# Editing a nanobody against a Marinococcus cupin

A tyrosine on a strand, just ahead of a loop with three consecutive acidic residues, marks this site on the target, a cupin type-2 domain-containing protein from Marinococcus.

Target sequence, possibly one domain of the protein: MKIQSLTQLAPFSGDRMAKEIVFKKNNCKAVVFNFSPGQSLPLHDHPFTQTFALVASGEGLCYTEDENFPIKEGDLIQCGPAEKIGFENNSSSNLSVYVTLVYIEEN

Starting nanobody: QVQLVESGGGLVQAGGSLRLSCAASGITVSYYVMAWYRQDPGKQRALVARIVSLRPPKYDDSVKGRFTISRDNAKNTVHLQMNSLKPEDTAVYYCNARNGRNKEHYWGQGTQVTVSS

Backbone model:
């Protein structure tokens, strides 16, 4: 059993959004992304991976190729292997997003 | 109350330039997909340009290299810089705001652009 605190993980920094692997076991990886105002994670996909995300604190934007999705603390996000997703902190406060990645092998 | 107000339209000679502005209230433009559409008489509105988050803007092929969409988050405005204008660019131009969460579309009243030969 492992316990981690989001407030003691990847500090918010000036140059780039902070990323930290919180847990990694078998086909699962848990990651926290911490965004200072104006930071972003570019549009990307995760082949063979189911993504589950929680907005742990703050507010900002989740986006796809063609759409913007305003997000806030407590929001839950699910996207599949072929879906491209990005995050942006377009607010004046810090944004923290906790993400679980579940690798699903293709036959 | 969401309101989009276009300005900057008018009459211009071919080869000239115009800068359209869209002032938004009741929304924050950085949370929305902001776009410019055009409408010809009797036709459906057609996408001219759009901007999604920090990604490069997307343009209709007929305006690529001539038009530039931009967003000023501090002033809560969106612009369309229209260069090298052609008579075919004559239309009513509409500002549009949408997001994927609510699937709501907001439209301005439109601004006329007329390009003479």
């Amino acid at each position: 059993m492992k316990i981690q605190s989001l407030t003691q993980l990847a500090p918010f920094s000036g140059d780039r959004m902070a990323k930290e692997i919180v847990f990694k076991k078998n086909n699962c990886k848990a990651v926290v992304f911490n965004f200072s105002p104006g930071q972003s994670l570019p549009l990307h996909d995760h082949p063979f991976t189911q993504t589950f995300a929680l907005v742990a604190s703050g507010e900002g934007l989740c986006y796809t190729e063609d759409e913007n999705f305003p997000i806030k603390e407590g929001d839950l996000i699910q996207c599949g292997p072929a879906e491209k997703i990005g995050f942006e902190n377009n607010s004046s406060s810090n944004l923290s997003v906790y993400v679980t990645l579940v690798y699903i092998e293709e036959n | 109350q969401v309101q989009l107000v276009e300005s900057g339209g008018g009459l211009v000679q071919a080869g000239g330039s115009l800068r359209l502005s869209c002032a938004a209230s009741g929304i924050t433009v950085s949370y929305y997909v902001m776009a410019w559409y055009r409408q010809d008489p009797g036709k459906q509105r057609a996408l001219v340009a759009r901007i999604v988050s920090l990604r490069p803007p997307k343009y209709d092929d007929s305006v690529k290299g001539r038009f530039t969409i931009s967003r000023d988050n501090a002033k809560n405005t969106v612009h369309l810089q229209m260069n090298s204008l052609k008579p075919e660019d004559t239309a009513v131009y509409y500002c549009n705001a949408r997001n994927g969460r609510n699937k709501e579309h907001y439209w301005g009243q439109g601004t006329q652009v007329t390009v003479s030969s």

Numbering runs sequentially along each chain, not by an antibody scheme. Every structure and shift in binding here comes from computation, not measurement. Each step edits the current lead, the best nanobody so far.

## Step 1

The starting binder has no reliable pose, so its contacts are unknown. What do N99F and G100M in CDR3 do?

Prediction: The pair is inferior by the score and is dropped. The larger, hydrophobic side chains leave the pose uncertain.

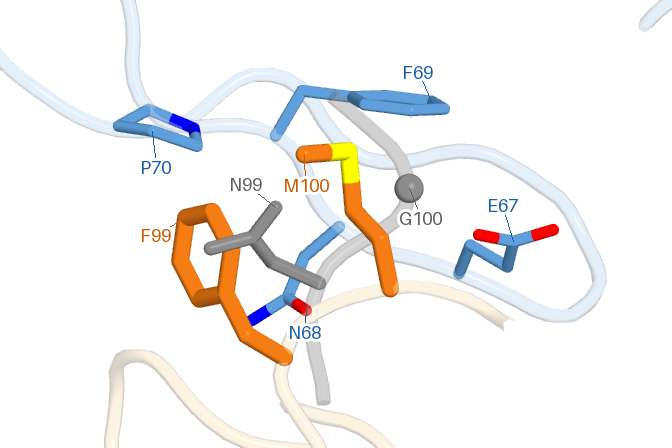
N99F and G100M with target E67, N68, F69 and P70; old side chains are gray, new ones orange and target residues blue. Here and below, any dashes link polar atoms that lie close in one sampled model; the text counts only contacts that most of the models share.

## Step 2

With no contacts yet defined, how do V33G in CDR1 and G100S in CDR3 fare?

Prediction: They are expected to weaken binding. No dependable pose emerges to explain why.

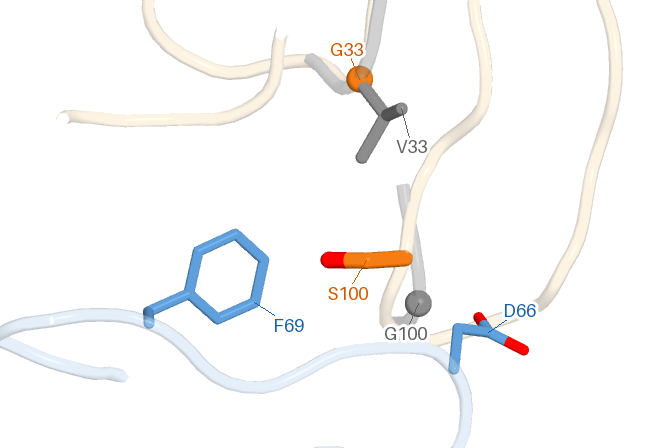
V33G and G100S near target D66 and F69, with the old binder overlaid on the new pose.

## Step 3

In the still unplaced CDR1, Y31E adds a charge and V33L adds bulk. What follows?

Prediction: Modelled binding weakens, and the placement stays unresolved.

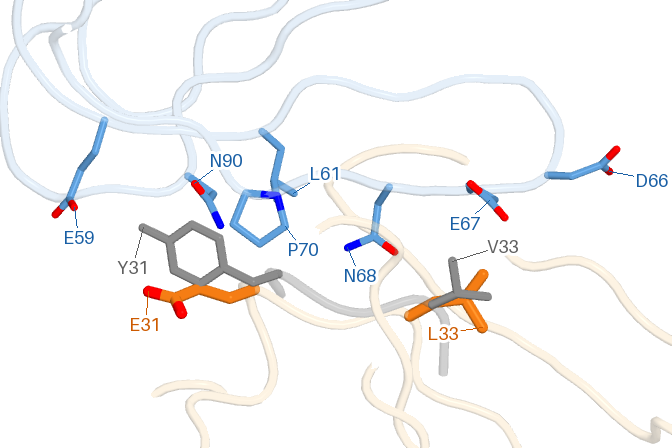
Y31E and V33L with target E59, L61, E67, N68 and P70.

## Step 4

S30N enlarges a polar CDR1 residue, while Y32T removes a ring. How does this pair compare?

Prediction: By the score it is inferior, again without trustworthy contacts.

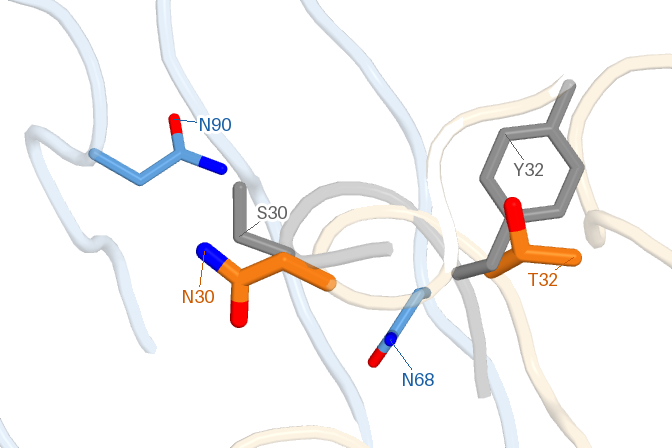
S30N and Y32T beside target N68 and N90.

## Step 5

What if Y32F and N99I strip polar groups from CDR1 and CDR3?

Prediction: Binding is computed to weaken, with the pose still in doubt. The starting design remains the current lead.

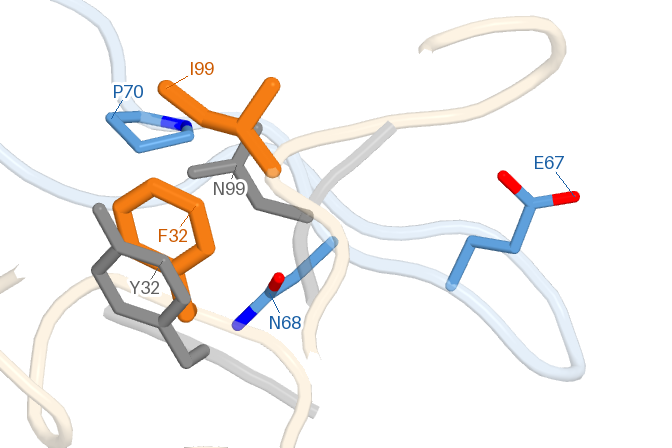
Y32F and N99I with target E67, N68 and P70.

## Step 6

L54I moves a side-chain branch closer to the CDR2 backbone, where leucine has no known partners. Does it matter?

Prediction: The edit is predicted to strengthen binding greatly and is kept. A credible pose appears, with I54 against target Y63 and E88. In this sequence, the more constrained isoleucine may help settle the loop.

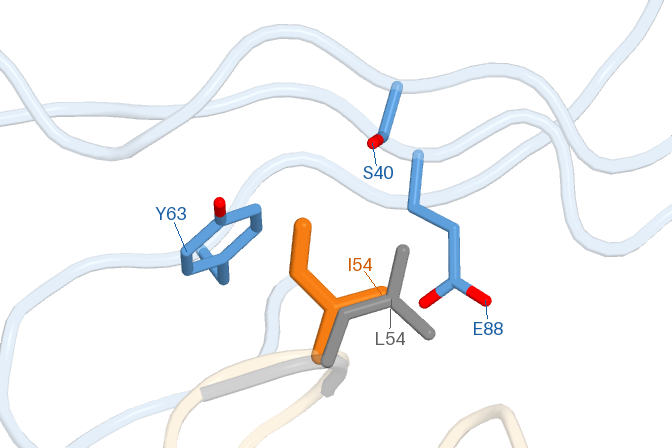
L54I with target S40, Y63 and E88.

## Step 7

Binder N99 rests on target P70. What does N99H do?

Prediction: The variant is inferior by the score and is set aside. H99 touches target N68 as well as P70, so the contacts do not explain the loss.

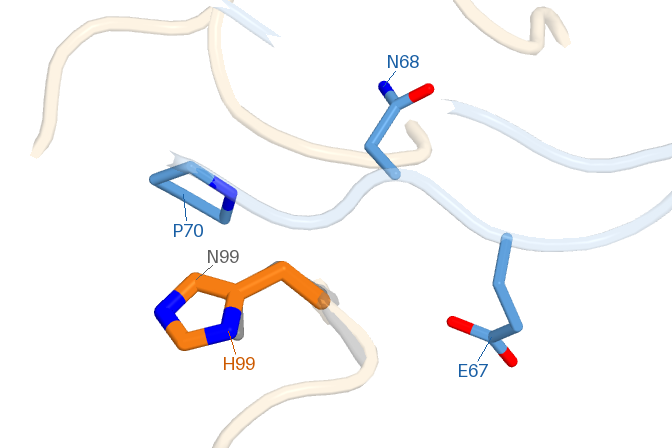
N99H near target E67, N68 and P70.

## Step 8

Binder Y31 hydrogen-bonds to target E59 and lies over G60, L61, P70 and N90. Binder R55, in CDR2, touches target L43, Y63 and E65, bonding to the E65 backbone. How do Y31W and R55N fare?

Prediction: Superior by the score, this becomes the current lead. W31 covers the same patch without the hydrogen bond, while N55 keeps target Y63 and bonds to the T64 backbone. Binder R50 gains packing against target D66, and binder S53 loses its backbone bond to target N68. The broader ring may cover the patch better, but neither edit is tested alone.

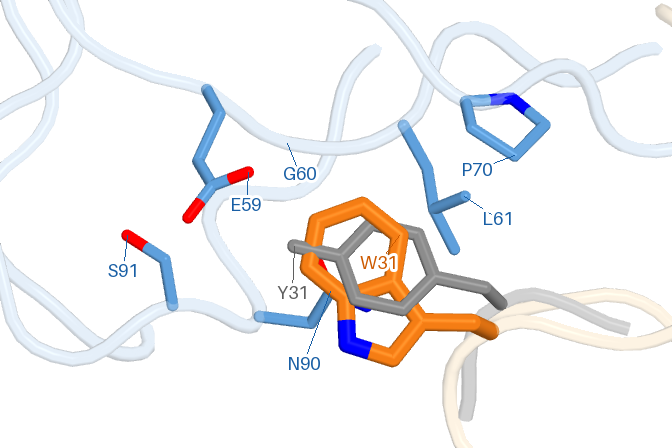
Y31W with target E59, G60, L61, P70 and N90.

## Step 9

In CDR2, R50 forms a salt bridge with target D66, and I54 touches target S40, Y63 and E88. What comes of R50G with I54L?

Prediction: Computed binding is about level, and the current lead stays. G50 has no steady partner and L54 keeps only target E88. New hydrogen bonds may compensate, from binder S53 to target N68 and from binder N55 and K58 to the target E65 backbone.

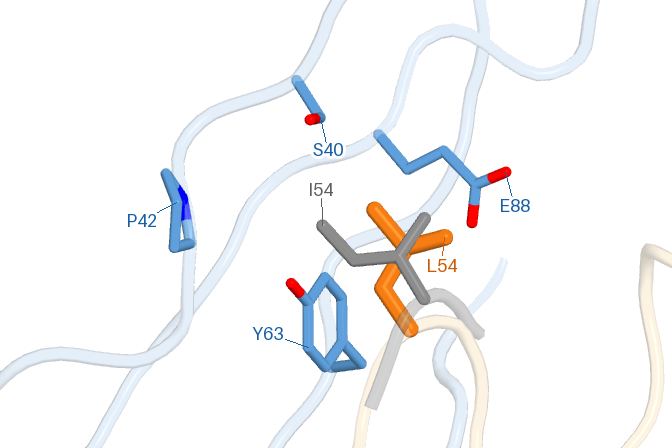
I54L with target S40, P42, Y63 and E88.

## Step 10

R98 in CDR3 makes a salt bridge with target E67 and bonds to the D66 backbone. What does R98K change?

Prediction: The score hardly moves, so arginine stays. K98 only grazes target N68, but binder K58 gains a salt bridge with target D66, perhaps offsetting the lost one.

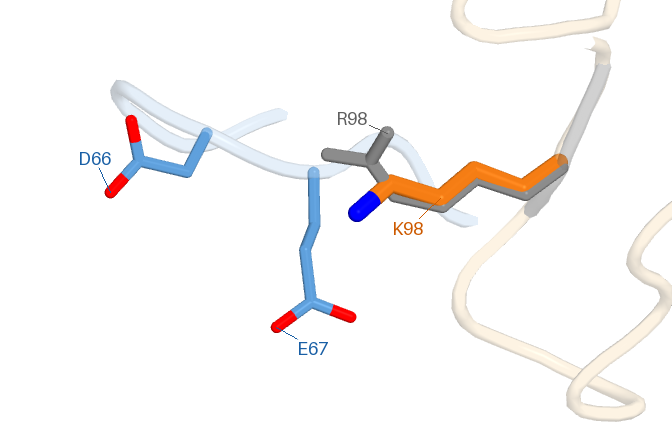
R98K beside target D66 and E67.

## Step 11

V52 in CDR2 sits against target D66 and E67, and binder N99 against target P70. What about V52A with N99D?

Prediction: The pair is expected to weaken binding sharply, and the pose becomes unreliable. Lost packing or an added negative charge near an acidic surface could be responsible.

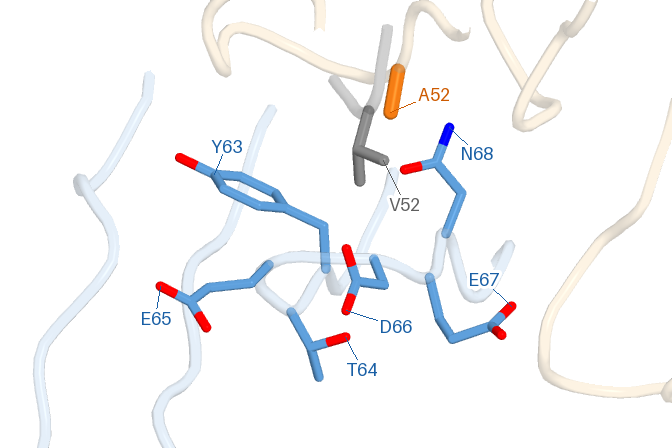
V52A with target residues Y63 through N68.

## Step 12

V52Y puts a ring where valine meets target D66 and E67. How does it do?

Prediction: It is inferior by the score. Y52 touches and hydrogen-bonds to target D66, and binder N55 and K58 gain polar contacts. However, binder S30 loses its bond to target N90, while binder R50 and S53 lose packing. The bulk may shift neighbouring residues.

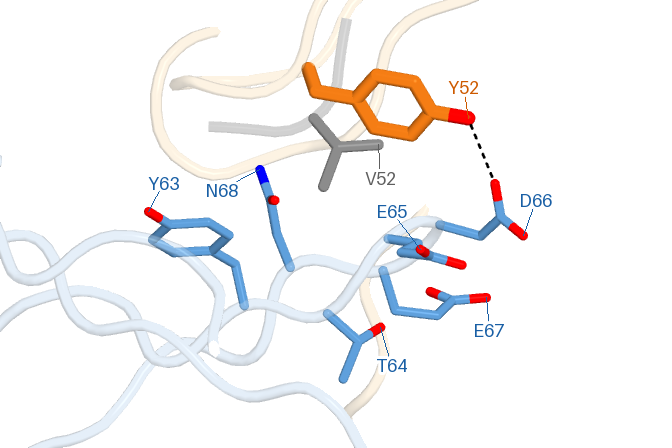
V52Y with target residues Y63 through N68.

## Step 13

What if V52P places proline at that same contact with target D66 and E67?

Prediction: Modelled binding weakens greatly, and no clear pose survives. Proline restricts the backbone and removes an amide hydrogen, which may distort CDR2.

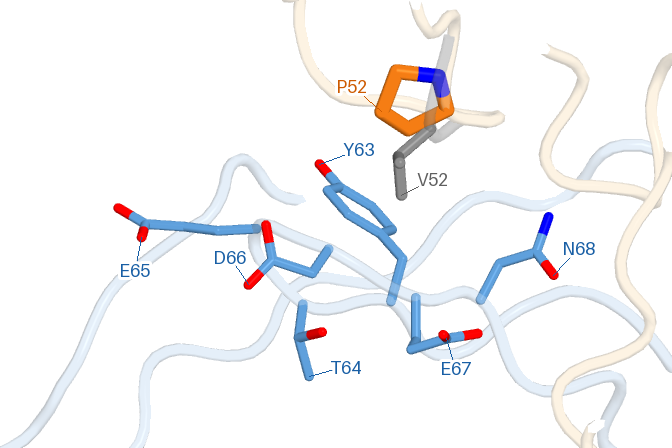
V52P overlaid on the earlier pose, with target Y63 through N68.

## Step 14

Binder Y32 and G100 both bond through their backbones to target N68, G100 also to target E67. What do Y32M and G100L do?

Prediction: The variant is far inferior by the score and cannot be placed reliably. Such a close backbone approach may need glycine, though losing the tyrosine could also matter.

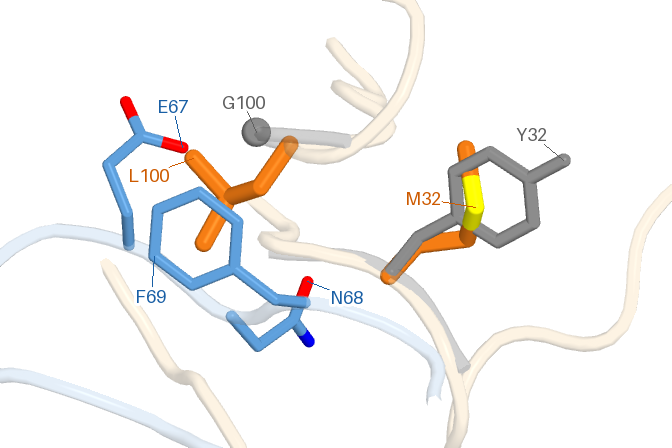
Y32M and G100L overlaid on the earlier pose, with target E67, N68 and F69.

## Step 15

Binder V33 leans on target E67 and N68, and binder N99 on target P70. What happens with V33T and N99H?

Prediction: They are predicted to strengthen binding, and both enter the current lead. T33 hydrogen-bonds to target E67 and the N68 backbone, while H99 stays on target P70. Binder S53 regains its bond to target N68 and binder K58 pairs with target D66, though binder R98 loses its bond to the D66 backbone. Threonine offers a hydroxyl in a valine-like shape. It is the likelier contributor, since N99H alone was inferior, but that was in an earlier design.

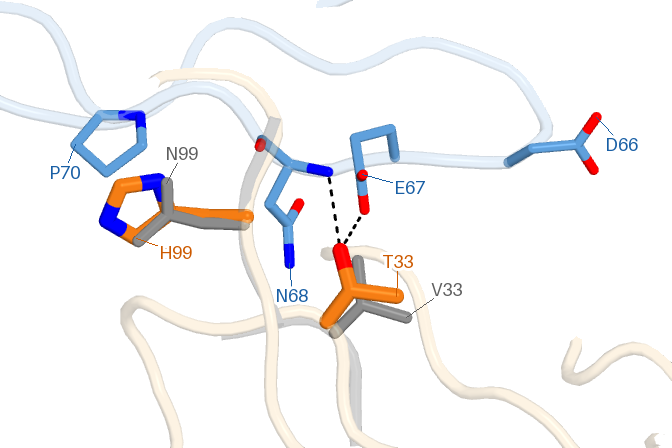
V33T and N99H with target D66, E67, N68 and P70.

## Step 16

Binder V52 now touches target Y63, D66 and E67, and binder R98 packs and pairs with target E67. How do V52T and R98H compare?

Prediction: Computed binding weakens steeply. T52 misses target Y63, H98 merely brushes target E67, and binder T33 loses its bond to E67. Either edit may loosen the hold on the acidic loop.

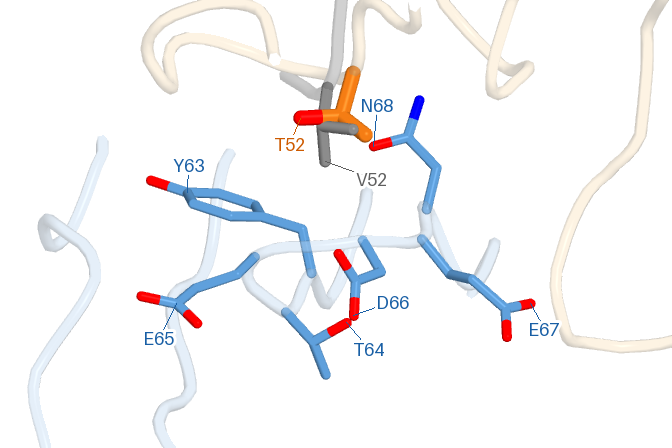
V52T with target residues Y63 through N68.

## Step 17

Binder S30 bonds through its backbone to target N90, while H105 in CDR3 has no steady partner. What results from S30I and H105D?

Prediction: Expected binding is essentially unchanged, and neither edit is kept. I30 retains the bond and adds packing against target N90, while D105 finds no lasting contact. Binder T33 and R98 each lose an interaction with target E67, possibly cancelling any gain.

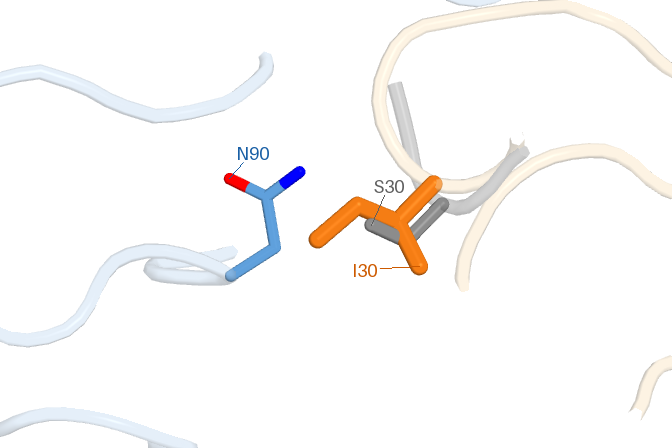
S30I beside target N90.

## Step 18

Binder H99 lies on target P70, and binder G100 bonds backbone to backbone with target N68. What about H99K and G100I?

Prediction: By the score they are far inferior, and the pose is uncertain. Isoleucine may obstruct the backbone pairing, but its effect cannot be separated from lysine's.

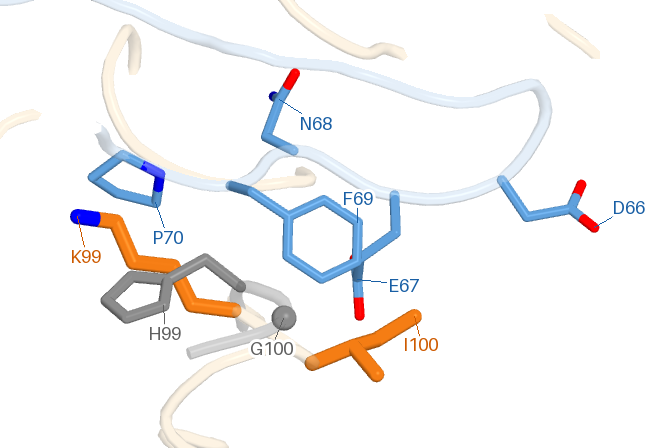
H99K and G100I overlaid on the earlier pose, with target D66 through P70.

## Step 19

V52Q alters the contact with target Y63, D66 and E67, and H99Y the one with target P70. What follows?

Prediction: The pair is predicted to weaken binding severely, leaving no dependable pose. Glutamine may be too long and polar for valine's place, although the tyrosine could contribute.

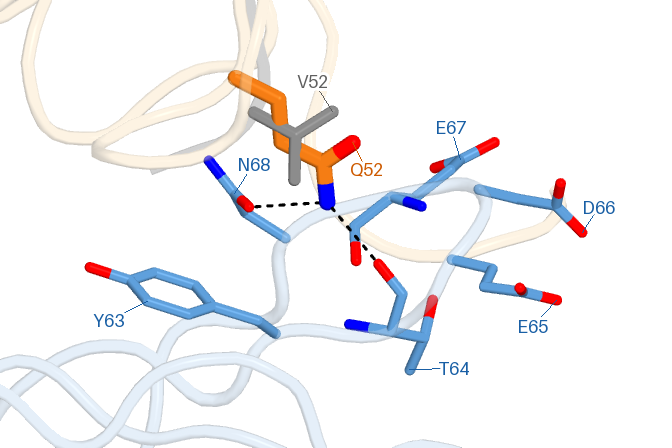
V52Q with target residues Y63 through N68.

## What this target wants

The best design comes from step 15 and carries Y31W, V33T, L54I, R55N and N99H. It is far superior to the start by the score, with a confidently modelled interface.

Final nanobody: QVQLVESGGGLVQAGGSLRLSCAASGITVSWYTMAWYRQDPGKQRALVARIVSINPPKYDDSVKGRFTISRDNAKNTVHLQMNSLKPEDTAVYYCNARHGRNKEHYWGQGTQVTVSS

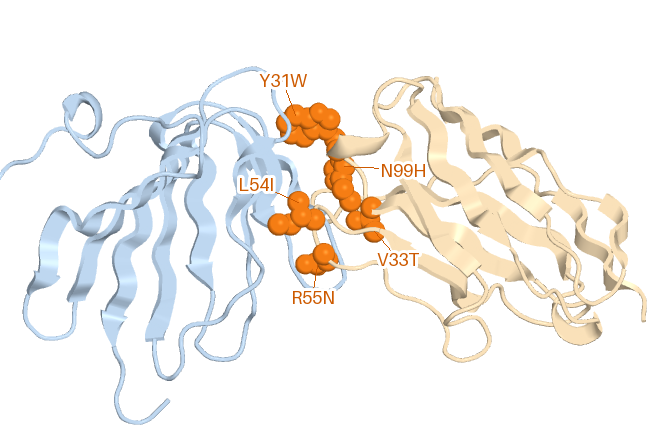
The final complex, with the target pale blue, the binder pale orange and side chains that differ from the start as orange spheres.

The predictions favor a broad aromatic at binder position 31 over target L61 and P70, with binder H99 also on P70. Around target Y63 they favor compact CDR2 residues: V52, I54 and N55. Only L54I improves the score as a lone edit, and leucine is later tolerated alongside R50G.

The target's acidic stretch suits polar partners. Binder T33 supplies hydrogen bonds, R50 and K58 pair with target D66, and binder R98 pairs with target E67. Farther along, binder R101 pairs with target D75. Some of these salt bridges appear replaceable. Target N68 anchors backbone bonds from all three CDRs.

The predictions argue against replacing binder V52, where every substitution tried is inferior. They also favor keeping G100, although it is only ever edited together with another residue.